User: The target is a cupin from Actinomycetota. Its site combines exposed strand backbone, hydrophobic side chains and scattered charges, so a binder must cover greasy surface while satisfying the polar groups beside it. How does the starting minibinder approach this?

Target: MQPFTAFTDLTNEMAIPTDGTLSRVLFRDERIRVVGFAFDVDQELTEHTAASAAVIQVVSGRLRLTLGGESIDLGPTGWVYMAPGLPHSVVAAEPTVMLLTMLPARTETA

Starting binder: SREVRESEEAIEKKYEELKKKGLTPKEIFTELMMFAIENIENPETLSDGTDDSKNGKINVYVYIR

Predicted starting complex, target first:
Amino acid sequence: MQPFTAFTDLTNEMAIPTDGTLSRVLFRDERIRVVGFAFDVDQELTEHTAASAAVIQVVSGRLRLTLGGESIDLGPTGWVYMAPGLPHSVVAAEPTVMLLTMLPARTETA
Amino acid sequence: SREVRESEEAIEKKYEELKKKGLTPKEIFTELMMFAIENIENPETLSDGTDDSKNGKINVYVYIR
């Protein structure tokens, strides 16, 4: 494996499907998992939880996020951290490419 | 390959479990997508907006690389 991985334009990695949602793992190792999402307008991920902490960033477009019951509007340059187990949902307000960086289970001692 | 076949079987099993819970198509897609991301090495998931999505159905595809 090369000592680095780079995407100079993430929109080139994620084509937005008409009336659909695409997810694709772009990079993973033991420390992180990076997932690209492409949403057409009004596509959604319904409320769910995940075991890993995660960061959401918008590459292009705009999302409405619900995070632990609070709603925010996220566009390019925005950044969101979600702790493990936080209930969340996603709705695309326009065609959107989203980047999800998952941080596998914590190594903190109890 | 064996890994792909085992992963496809795991996805099918998860899908049937989710259907038994009475989840909506969107809820099933979300749960399958998360399951694939967490349990399969290099998953790719797609839902498409065929006419079935307007009738409360969503086509879900999971690809394993």

Expert: All structures and outcomes here are computed, so experiments might show something different. The binder's second helix lies across target F37, L45 and H48, while its strand pairs with the backbone of target D19, T21 and S23.

User: In the model, does the binder replacement D48M tighten or loosen the complex?

Expert: Neither; predicted binding is about the same, and the start remains the running best. D48 grazes target D19 and G20, whereas M48 pairs backbones with target S23. Binder E44 loses its salt bridge to target R24, possibly cancelling any gain.

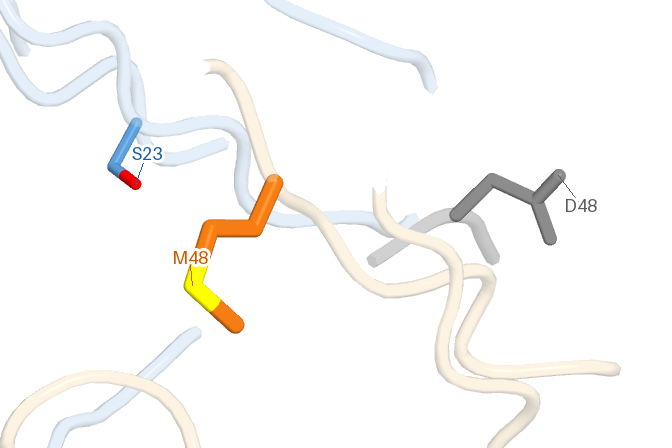
D48M near target S23, with the old binder overlaid on the new pose, the old side chain gray, the new one orange and target residues blue. These views use one predicted model apiece and draw its polar contacts as dashes; the text follows the consensus of the predictions, so the two can differ.

User: Does E41A+N42I show enhanced affinity over the running best?

Expert: No, predicted affinity is diminished. A41 keeps the backbone hydrogen bond to target R28 but loses glutamate's packing against it, and I42 only brushes target V25.

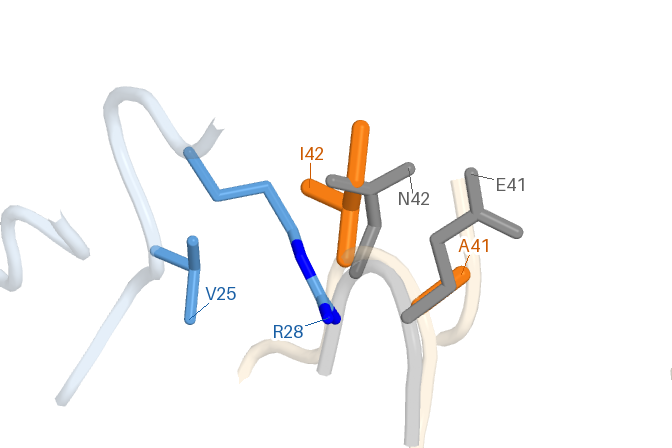
E41A+N42I beside target V25 and R28.

User: What does G49L do to affinity?

Expert: It raises predicted affinity, and this mutant becomes the running best. The pose shifts: position 49 pairs with target S23 instead of D19, binder D51 pairs with target T21, and binder D48 and T50 rest against target L22 and P17. Leucine is less flexible than glycine and may stabilize this new strand alignment.

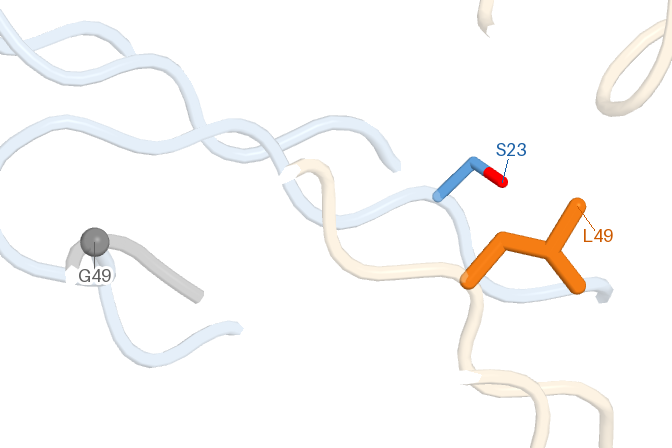
G49L near target S23, with the old binder overlaid on the new pose.

User: Does F29L+T30S+E31N retain, exceed or fall short of the running best's binding?

Expert: It falls far short in the prediction, and adopts a different pose. L29 loses the ring's packing against target T21 and L45. S30 keeps the hydrogen bonds to target T46, but neither it nor N31 holds contact with target H48. The smaller side chains probably cover this surface poorly.

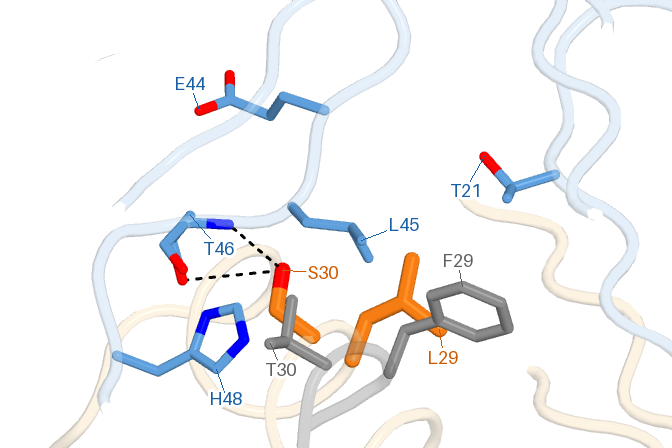
F29L+T30S among target T21, L45, T46 and H48.

User: Does E31H+N39M+L49N tighten or loosen the modelled complex?

Expert: It loosens the modelled complex greatly. H31 and M39 make no lasting contact. N49 hydrogen-bonds to target Q43 and returns its backbone to target D19, and the strand contacts gained with G49L disappear, a plausible cause.

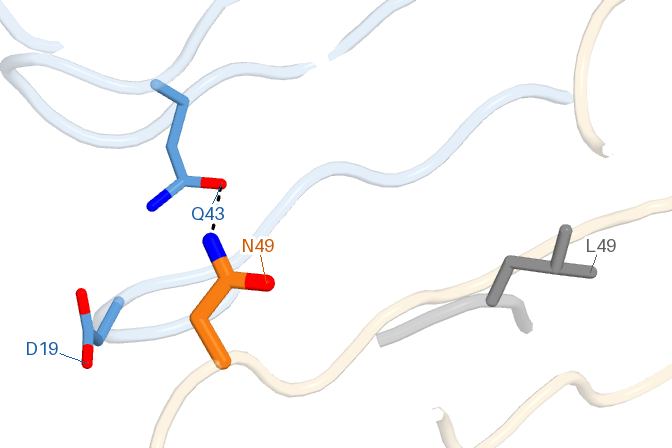
L49N near target D19 and Q43, with the old binder overlaid.

User: Does L49V enhance affinity?

Expert: No, predicted affinity is comparable, so L49 stays. Valine preserves the backbone pairing with target S23, suggesting that leucine's exact shape is unnecessary.

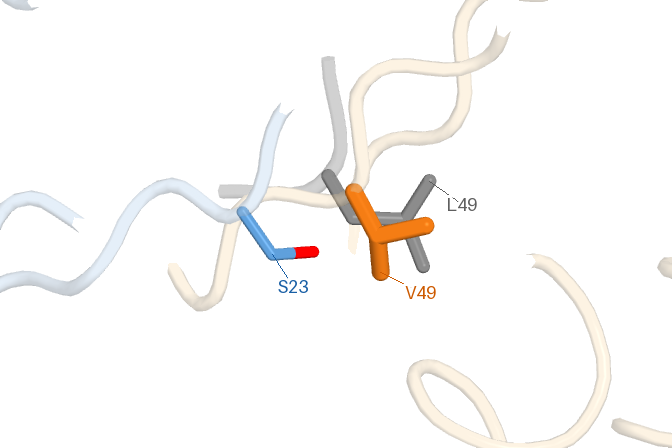
L49V beside target S23.

User: What does E41A+P43I+L49M do to affinity?

Expert: It reduces predicted affinity. A41 leans on target R28 and I43 pairs with target V25, but M49 slips from target S23 to D19, and binder D48 leaves target L22. A hydrophobic residue at 49 evidently does not guarantee the alignment when the preceding loop also changes.

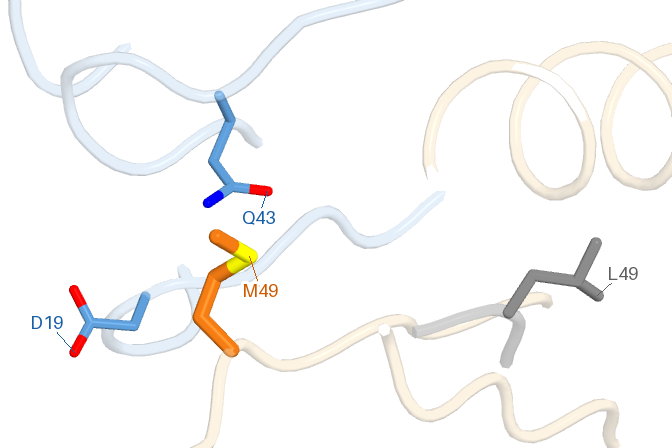
L49M near target D19 and Q43, with the old binder overlaid.

User: Does E27D+F29K+N42E retain, exceed or fall short of the running best's binding?

Expert: Predicted binding falls short. D27 trades packing for a hydrogen bond with target T46, K29 bonds to target T21 and Q43 but leaves L45, and E42 still only skims target R28. The pose shifts and binder L49 loses its backbone partner, which may outweigh the new bonds.

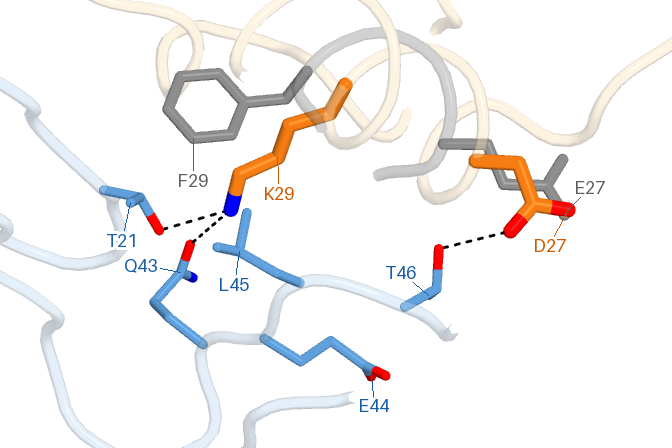
E27D+F29K among target T21, Q43, L45 and T46.

User: Does M34W+L49I+K54H tighten or loosen the complex?

Expert: It loosens the computed complex. W34 reaches beyond target H48 to L100 and M102, and I49 keeps the strand pairing, but H54 forfeits lysine's salt bridge to target D19. Either the lost charge or tryptophan's bulk could be responsible.

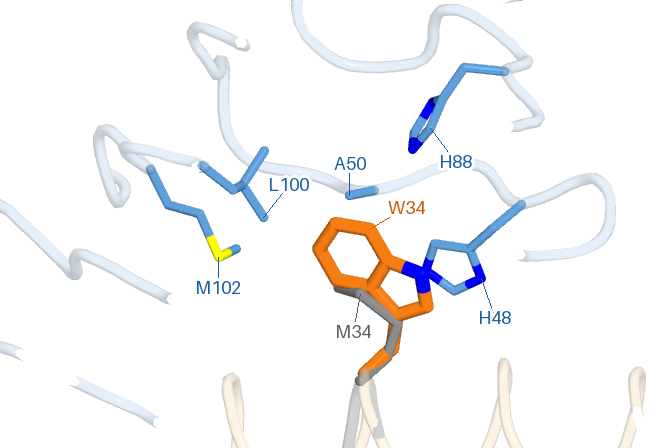
M34W among target H48, L100 and M102.

User: Does K26E+D48W show enhanced affinity?

Expert: No, predicted affinity is sharply diminished. No reliable pose emerges, so contacts cannot explain it. K26 lies against target E44 in the running best, so glutamate there might be repelled, while tryptophan might crowd target L22.

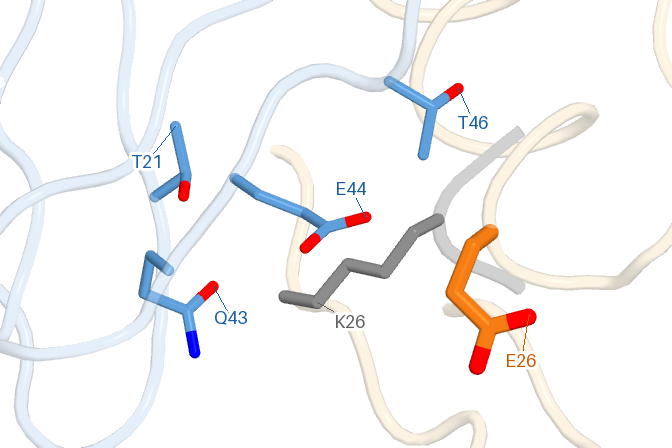
K26E with target T21, Q43, E44 and T46.

User: What does S47V+D48M do to affinity?

Expert: It raises predicted affinity greatly, and both replacements join G49L in the running best. The pose shifts, and V47 pairs with target S23, which serine only grazes. M48 covers target P17 as well as L22. Valine favors strands, and methionine should suit that nonpolar patch better than aspartate. Since D48M alone is neutral in the starting design, any benefit from it seems to depend on its neighbors.

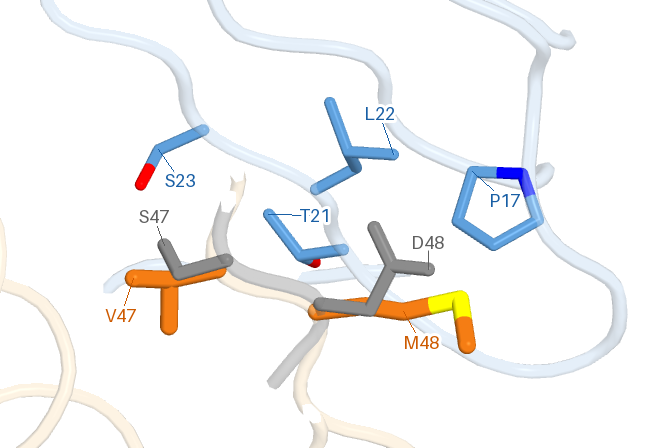
S47V+D48M near target P17, L22 and S23, with the old binder overlaid.

User: Does E38H+V47A match, exceed or fall short of this running best?

Expert: It falls short in predicted binding, although H38 gains packing against target M102 and A47 still pairs with target S23. The contacts leave this unexplained; alanine's weaker strand preference may contribute.

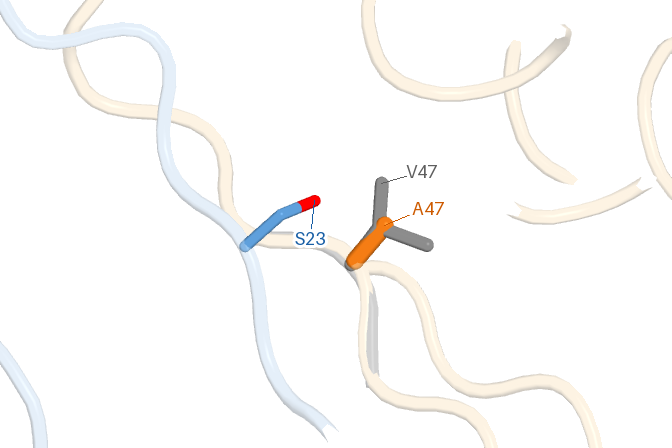
V47A beside target S23.

User: Does L49Q tighten or loosen the complex?

Expert: It loosens the modelled complex greatly. L49 now pairs backbones with target T21, which Q49 hardly reaches, and binder M48 and T50 lose their packing against target P17 and G20. This lone replacement suggests that position 49 helps seat the surrounding strand.

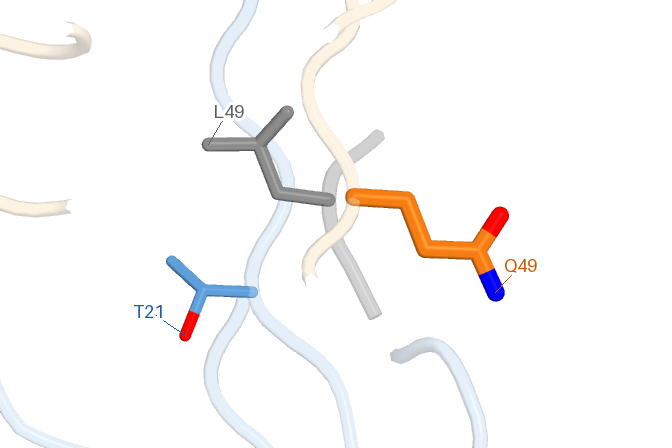
L49Q beside target T21.

User: Does M34V+L46I+R65E improve on the running best's affinity?

Expert: No, predicted affinity is comparable, and nothing carries forward. V34 still meets target H48, and I46 still meets target L22 and R24. E65 loses arginine's bonds to target N12 and E13, but also removes a positive charge near target R24, perhaps an even trade.

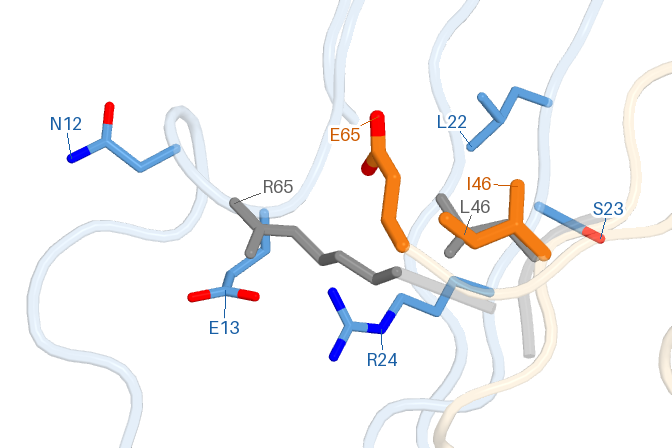
L46I+R65E among target N12, E13, L22 and R24.

User: What does M34L do to affinity?

Expert: It leaves predicted affinity essentially alone, so M34 stays. Both side chains rest against target H48, which appears to accept several aliphatic shapes.

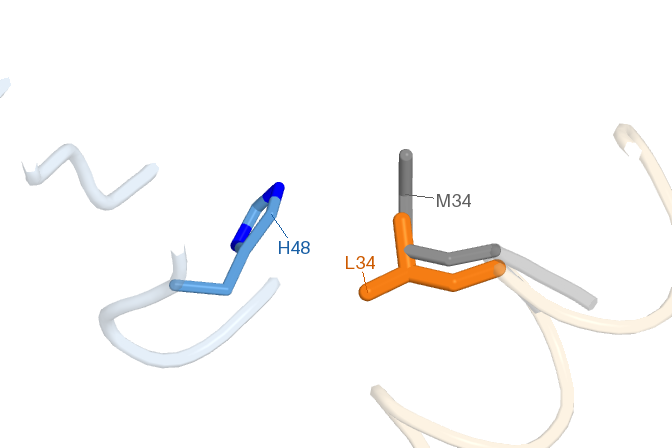
M34L beside target H48.

User: Does M48D+L49S retain, exceed or fall short of the running best's binding?

Expert: Predicted binding falls far short. D48 gives up target P17 and L22, while S49 moves from target T21 to D19 and bonds to Q43 as the pose shifts. As with N49, a polar side chain finds a partner, apparently at the expense of strand alignment.

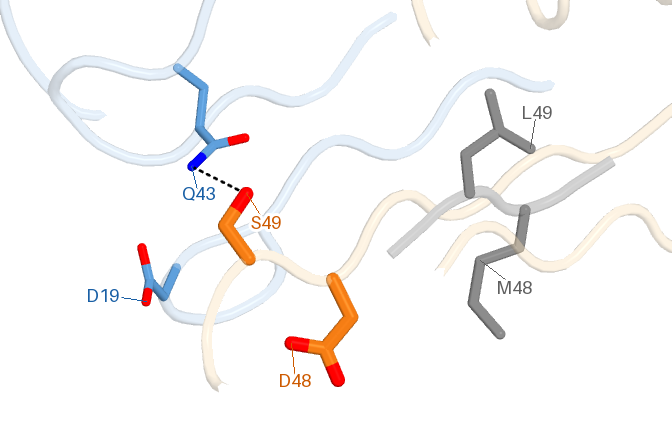
M48D+L49S near target D19 and Q43, with the old binder overlaid.

User: Does E41D+V47E+M48Q tighten or loosen the complex?

Expert: It loosens the computed complex severely. D41 switches its salt bridge from target R28 to R33, E47 loses the pairing with target S23, and Q48 keeps target L22 but loses P17. Making the strand polar is a likely cause, though no replacement is isolated.

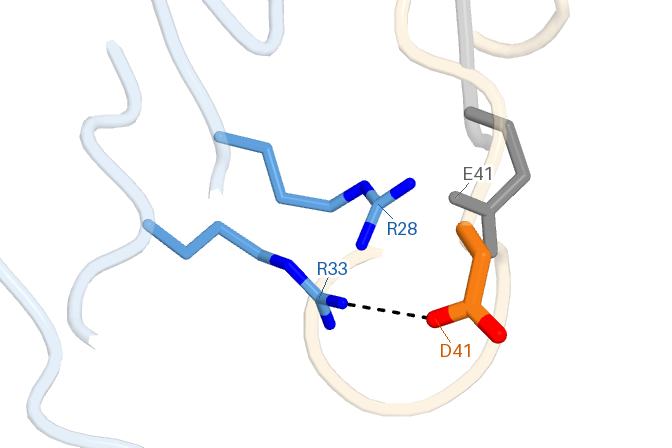
E41D with target R28 and R33.

User: Does K26Y+L46F+V47T show enhanced affinity?

Expert: No, predicted affinity is much diminished. Y26 exchanges the salt bridge to target E44 for packing and a hydrogen bond to target Q43. F46 and T47 keep their predecessors' partners, while binder R65 loses contacts with target N12 and E13. Lost charge, aromatic bulk and threonine's polarity could each contribute.

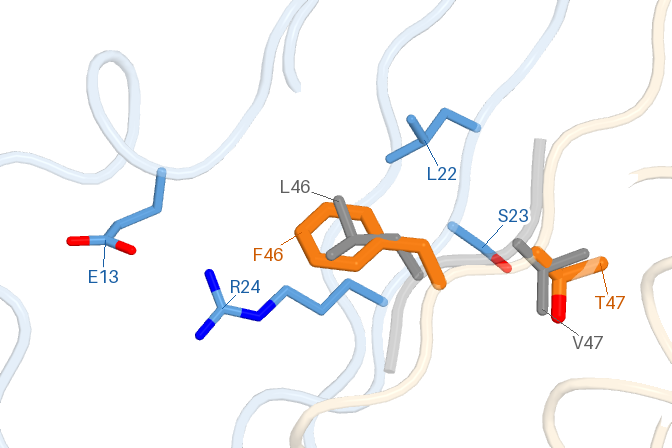
L46F+V47T among target E13, L22, S23 and R24.

User: What does V4A+F29K+L46V do to affinity?

Expert: It raises predicted affinity, making this mutant the running best. Position 4 has no lasting target contact either way. K29 swaps packing against target T21 for a hydrogen bond to Q43, and strand-favoring V46 keeps target L22 and R24. Binder K26, E27 and M33 gain packing against target E44, T46 and L22, respectively, suggesting a better-seated helix. F29K also appears in an earlier, poorer mutant, and no single replacement can take the credit.

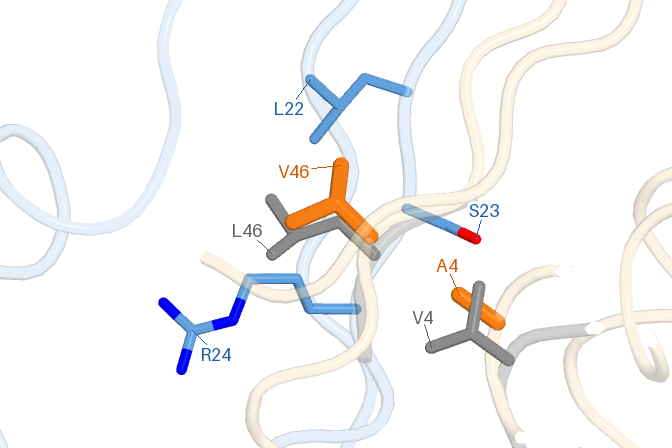
V4A+L46V with target L22, S23 and R24.

User: Which design is best overall?

Expert: That last mutant, which carries V4A+F29K+L46V+S47V+D48M+G49L and is predicted to bind far better than the start.

Final binder: SREARESEEAIEKKYEELKKKGLTPKEIKTELMMFAIENIENPETVVMLTDDSKNGKINVYVYIR

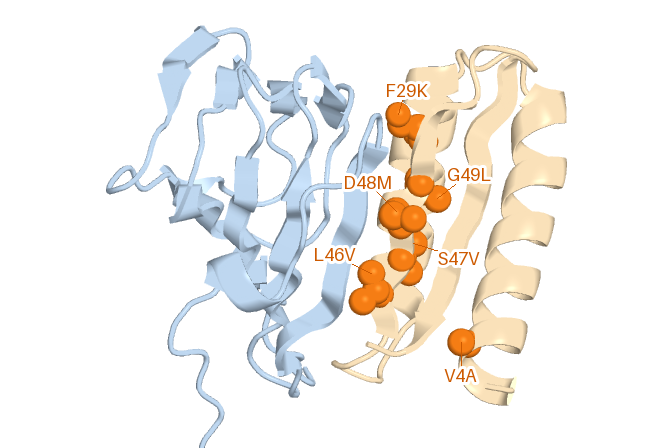
The final complex, with the target pale blue, the binder pale orange and side chains that differ from the start as orange spheres.

User: What does this target want from a binder?

Expert: The predictions favor a nonpolar stretch of strand, aligned so that binder positions 47, 49 and 51 pair with target S23, T21 and D19. That means valine at 47, methionine at 48 over target P17, and leucine at 49, where valine is comparable in an earlier pose. Position 46 suits an aliphatic side chain against target L22 and R24.

On the helix, they favor keeping K26 opposite target E44, T30 hydrogen-bonded to target T46, and hydrophobic M33 and I37 over target V35, F37 and L45, though these are never varied alone, and the last two not at all. Position 34 tolerates several aliphatic residues, and 29 can take phenylalanine or, in a suitable context, lysine.

They disfavor polar or charged residues at 47 through 49, glycine at 49, and combinations that remove the positive charge at 26 or shrink 29 and 30 together. Extra contacts elsewhere do not appear to compensate for a poorly seated strand.